The target was the bacterial cold shock-like protein CspD: MQTGKVKWFNNAKGFGFIIADEGPDEDLFAHYSAIQTDGYKSLKAGQLVKFETTPGPKGVHAVNIVPL

The starting binder was a nanobody: QVQLVESGGGVVQTGDSLMLSCTVSGHTRYILALGWFRQTPRKQREFVAAIEVYIDSTIYGNSVKGRFTVSRDNAKNMVYLRMNSLKPEDTAVYFCAVKLPNREADLGVEDFDYWGQGTQVTVSS

The site lay on the target's strands, where W8, F15, F17, F29 and H61 formed an aromatic patch bordered by K7, N10 and the loop residues K13, D27 and K58. Numbering is sequential along each chain, with no antibody scheme. All structures and outcomes here were computed, not measured. Each design made swaps in the parent, the best binder up to that point.

The first design combined Y30N and L100R, and in a word, the prediction was "better". In CDR1, Y30 had hydrogen-bonded to target E26 and lain against G59. The smaller N30 instead packed on target D27 and bonded to its backbone, while its own backbone paired with that of target K58. Position 100 made no steady contact either way, so N30 was the likelier contributor. Both swaps entered the parent.

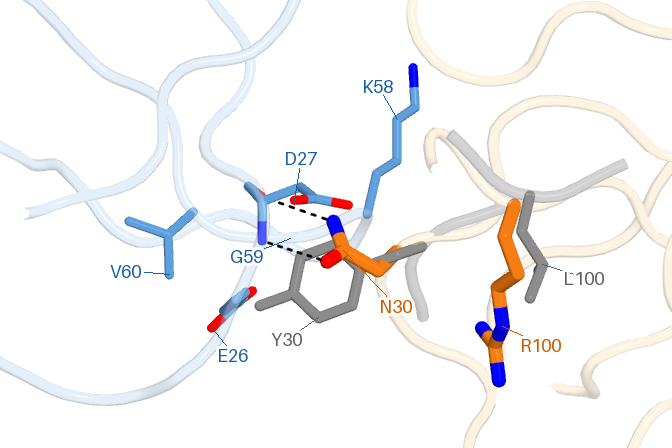
Y30N and L100R near target E26, D27, K58 and G59, with old side chains gray, new ones orange and target residues blue. The close-ups each come from a single predicted structure, whose polar contacts are dashed; the text counts only contacts that most of the models share.

Y54G, N102Y, R103A and E104F together seemed to hurt predicted binding badly. The model could no longer place the binder reliably. Glycine removed the CDR2 ring that had covered target F17, F29 and K58, and phenylalanine could not reproduce E104's hydrogen bond to target N10. Either loss may have mattered.

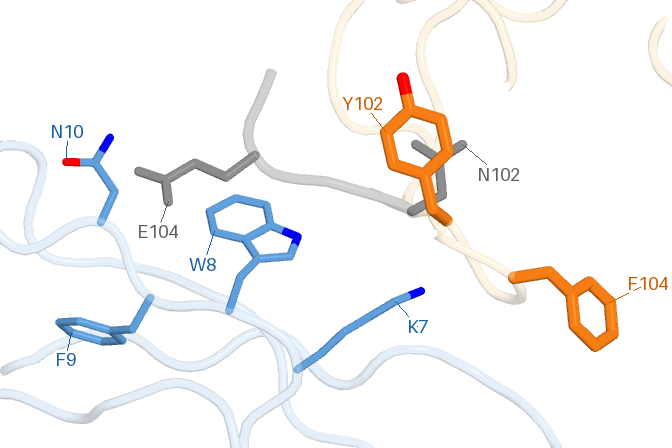
N102Y and E104F, laid onto the parent's pose, near target K7, W8 and N10.

Introducing V53D and Y54W left the predicted affinity about unchanged. D53 kept valine's contacts with target K58. W54 gave up tyrosine's hydrogen bond to that lysine's backbone but spread onto target G59 and H61, and binder R72 no longer sat near K58's like charge. There was evidently room for a larger ring, but the parent stayed.

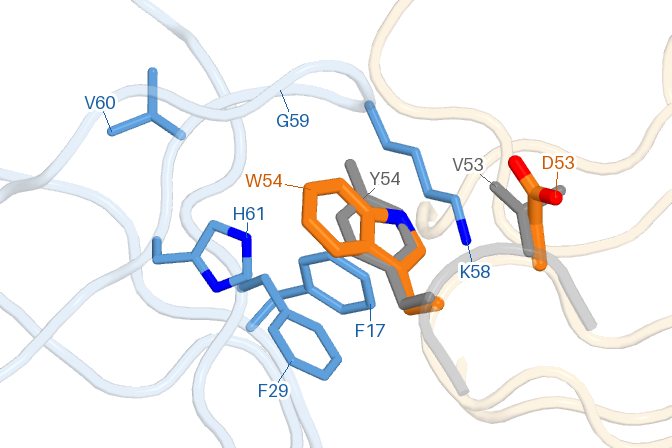
Y54W and V53D near target F17, F29, K58 and H61.

The predicted effect of N30F, L32R, I55V and E104I was much weaker binding. No dependable pose emerged. L32 had nestled against target W8, F15 and F17, where arginine's charge would probably be costly to bury. The other swaps removed hydrogen-bonding side chains at 30 and 104 and shortened the one touching target F15.

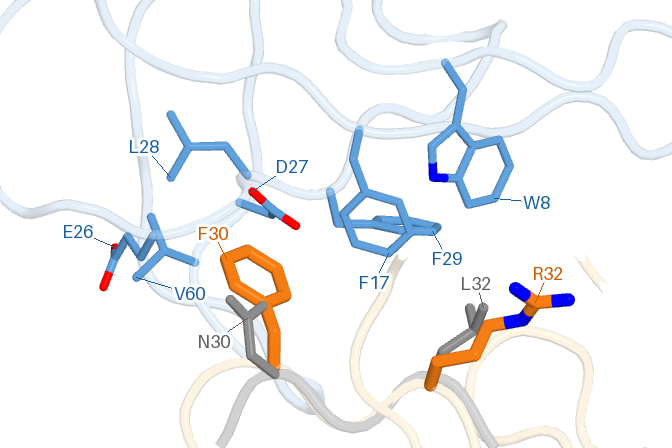
N30F and L32R near target W8, F17, E26 and D27.

R29Q, N30E, Y54L and R103W marked a large predicted regression from the parent. The binder's placement was again uncertain. Plausibly, E30 brought negative charge too near target E26 and D27, while leucine lacked the flat face that Y54 had offered the target's phenylalanines.

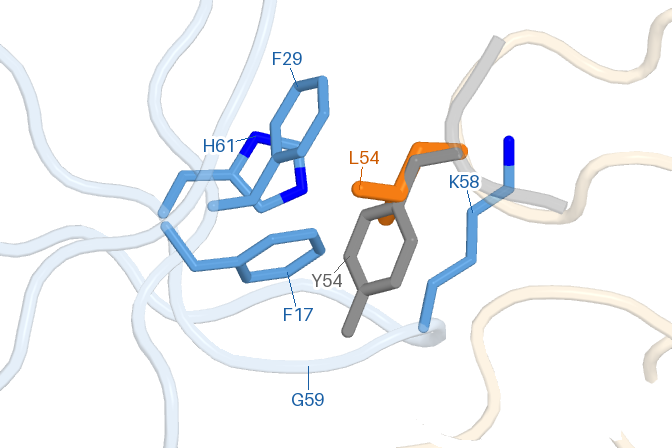
Y54L, laid onto the parent's pose, near target F17, F29 and K58.

With N30L and L32F, the binder appeared in the model to bind far less tightly. It had no trustworthy pose. Leucine could not make N30's side-chain hydrogen bond, and phenylalanine may have been too bulky for L32's place among the target's rings.

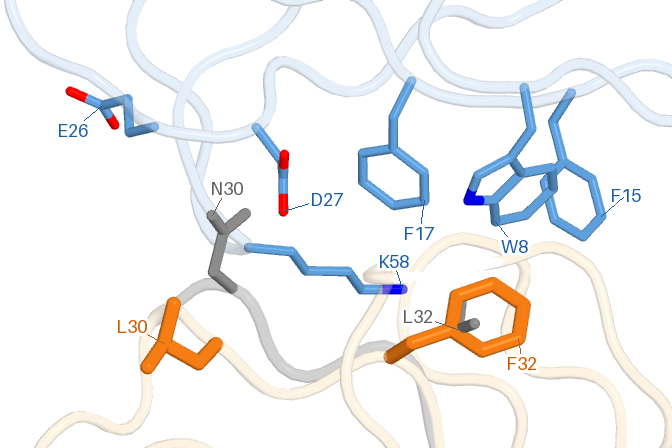
L32F and N30L near target W8, F15, F17 and D27.

For V53K with P101L, the short prediction was "much worse". In CDR3, L101 kept proline's contacts with target W8, F17 and D27. K53 kept its backbone bond to target K58 but lost the packing, and it set one positive charge near another. The hydrogen bonds from binder N30 and Y54 also vanished, suggesting that the disturbance spread across loops.

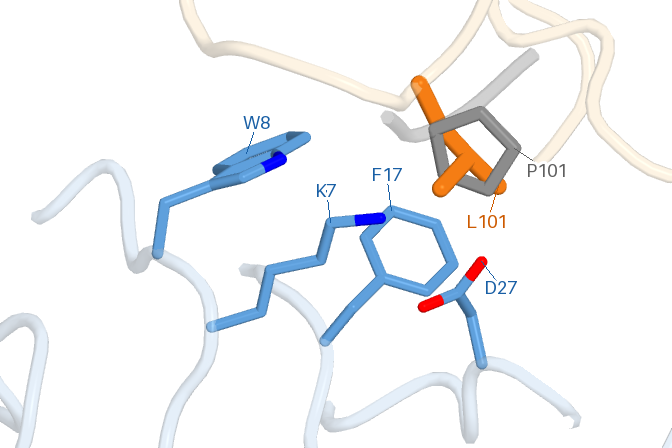
P101L near target K7, W8, F17 and D27.

N30D and D56E seemed very harmful to computed binding. E56 preserved the salt bridge with target K58 and added packing, and a few contacts appeared with target K7 and K13. D30, however, only grazed target D27 and lost both hydrogen bonds. Aspartate has asparagine's shape but no donor group, and its charge probably suited this acidic edge poorly.

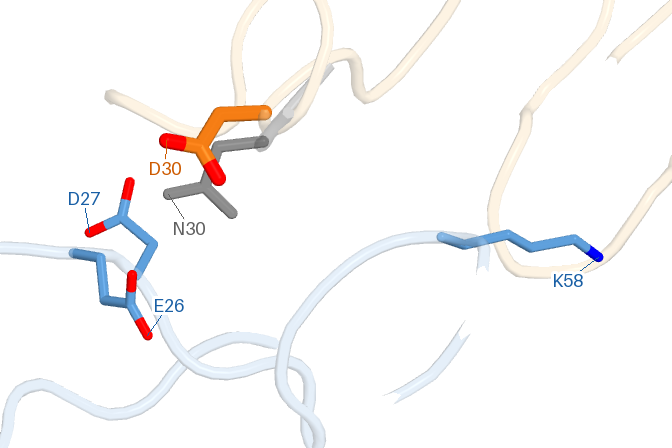
N30D near target E26, D27 and K58.

Introducing R29P, Y54A, N102T and R103F sharply decreased the predicted affinity. The model settled on no reliable arrangement. Alanine removed the ring at 54, and proline replaced an arginine that had bonded to the backbone of target G56, perhaps also bending CDR1.

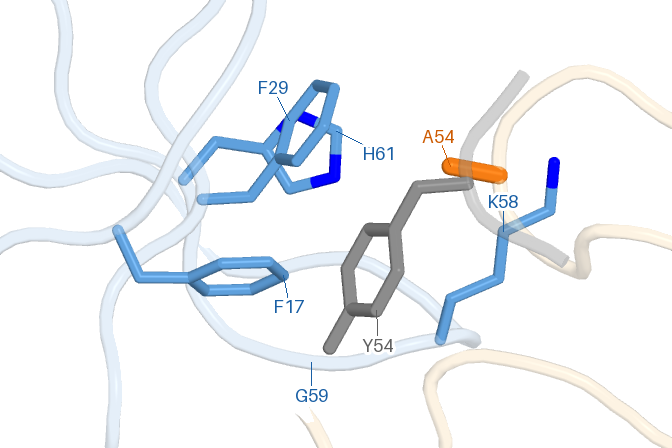
Y54A, laid onto the parent's pose, near target F17, F29 and K58.

N30T, V53F, P101V and E104V were expected to weaken binding greatly. With no credible pose, the cause remained open. All four replaced residues had touched the target: N30 and P101 at D27, V53 at K58, and E104 at W8 and N10.

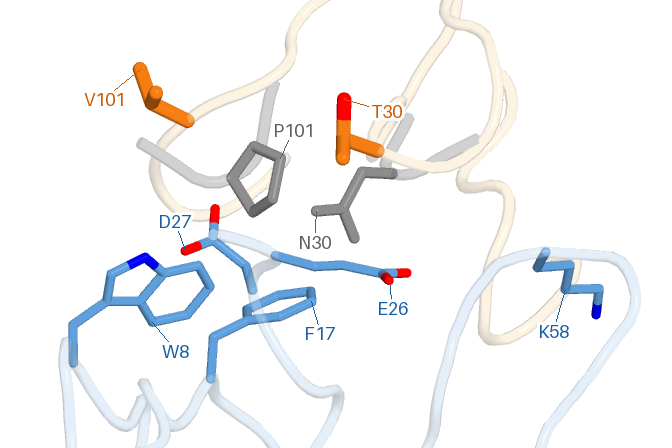
P101V and N30T, laid onto the parent's pose, near target W8, F17, D27 and K58.

R103S and A105P registered as a predicted improvement on the parent. R103 had only brushed target W8, whereas S103 made a backbone hydrogen bond to it. A105 had made no steady contact, but P105 packed against target W8, N10, K13 and F15. Proline's ring suits aromatic faces and may also have stiffened CDR3. Although N30's backbone pairing and E104's packing on target N10 were lost, both swaps were carried forward.

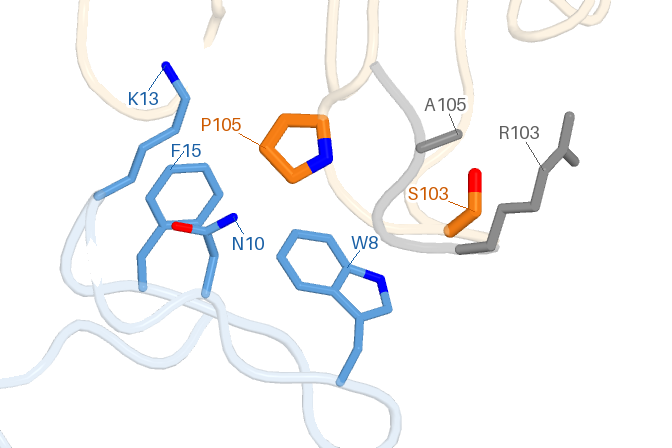
A105P and R103S, with the old binder laid onto the new pose, near target W8, N10, K13 and F15.

With L32S, V53T, Y54D and P101D, modelled binding appeared far looser. No convincing complex formed. Positions 32, 54 and 101 had all covered target F17, and polar or charged replacements presumably made poor partners for that greasy surface.

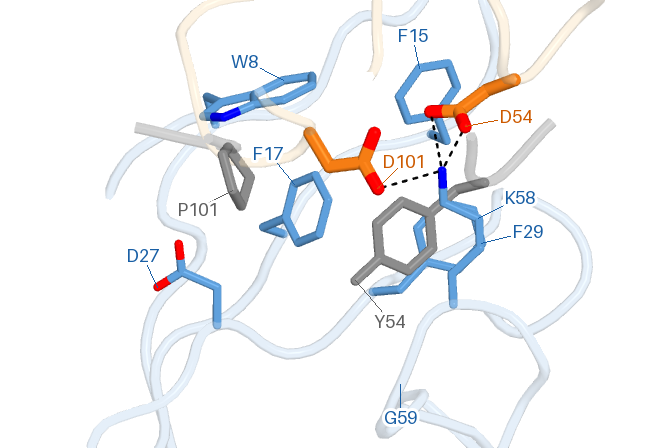
P101D and Y54D near target W8, F17, D27 and F29.

Summed up in a word, the forecast for N30S and N102Q was "worse". Q102 gained a hydrogen bond to target K7, but S30 lost its bond to the backbone of target D27 and hardly reached that residue. Serine was probably too short.

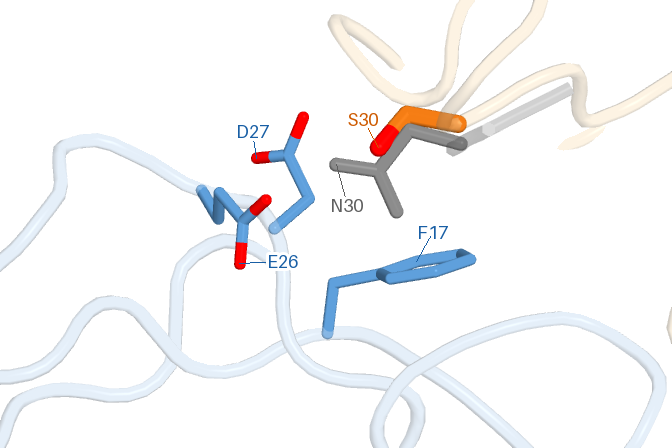
N30S near target F17, E26 and D27.

R29H and V53G seemed to hurt predicted binding. H29 traded a salt bridge with target E26 for packing on K58 and G59. G53 kept its backbone bond to target K58 but had no side chain to pack there. N30 regained its backbone pairing, yet it and P105 each lost some packing, so the cost may have been spread out.

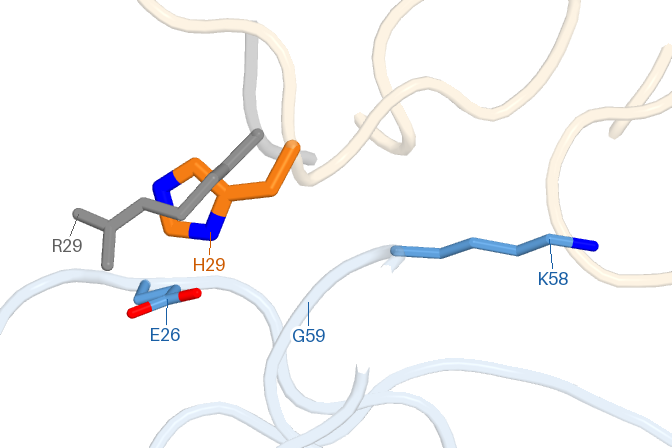
R29H near target E26, K58 and G59.

Introducing N30D and Y54S greatly lowered the computed affinity. The pose became unreliable. N30D had kept a pose in an earlier parent when Y54 was present, which suggested that losing the ring added to the damage.

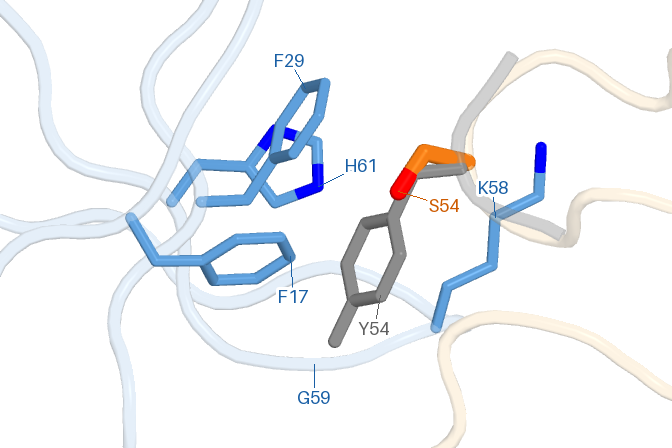
Y54S, laid onto the parent's pose, near target F17, F29 and K58.

The computed effect of D56Q and P105I was weaker binding. Neutral Q56 could not keep the salt bridge with target K58, and I105 held none of proline's contacts. Hydrogen bonds gained by binder R29 and N30 apparently did not compensate.

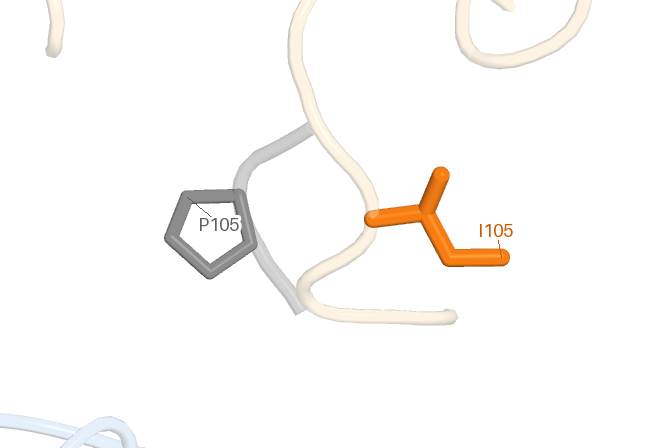
P105I, with the old binder laid onto the new pose and no target residue close enough to be drawn.

R29L, Y54F, N102H and L107Y came out as a predicted improvement over the parent. F54 lacked tyrosine's hydrogen bond but kept its packing and extended to target G59 and H61. W54 had done likewise without a net gain, so these contacts did not fully explain the result. L29 exchanged the salt bridge with target E26 for packing on K58, while H102 touched the target only lightly and Y107 made no steady contact. N30 now bonded to target D27 itself and paired again with K58's backbone. Binder E52 gained packing on target K13, and P105 lost it on F15. All four swaps were kept.

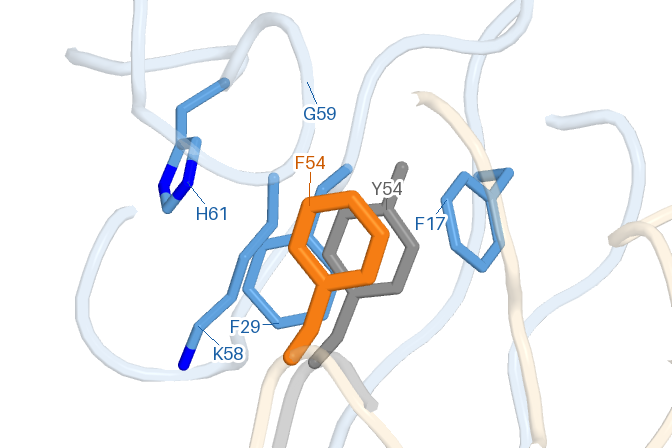
Y54F near target F17, F29, K58, G59 and H61.

That design was the best overall, predicted with a confident interface to bind far better than the start: QVQLVESGGGVVQTGDSLMLSCTVSGHTLNILALGWFRQTPRKQREFVAAIEVFIDSTIYGNSVKGRFTVSRDNAKNMVYLRMNSLKPEDTAVYFCAVKRPHSEPDYGVEDFDYWGQGTQVTVSS

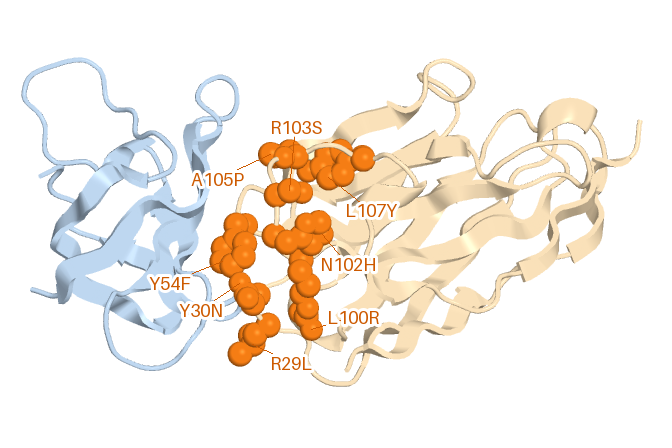
The final complex, with the target pale blue, the binder pale orange and side chains that differ from the start as orange spheres.

No swap was tested alone, but taken together the predictions favored covering the target's aromatic patch with nonpolar side chains: an aromatic ring at binder position 54, leucine at 32, isoleucine at 55 and prolines at 101 and 105. At the rim, they favored asparagine at 30 beside target D27, serine at 103 beside W8, and acids at 52, 56 and 104 facing target K13, K58 and N10. Target K58 also took nonpolar packing from binder L29 and V53. The predictions argued against losing the ring at 54, placing an acid or any other tested substitute for asparagine at 30, adding charge or bulk at 32, and putting lysine at 53.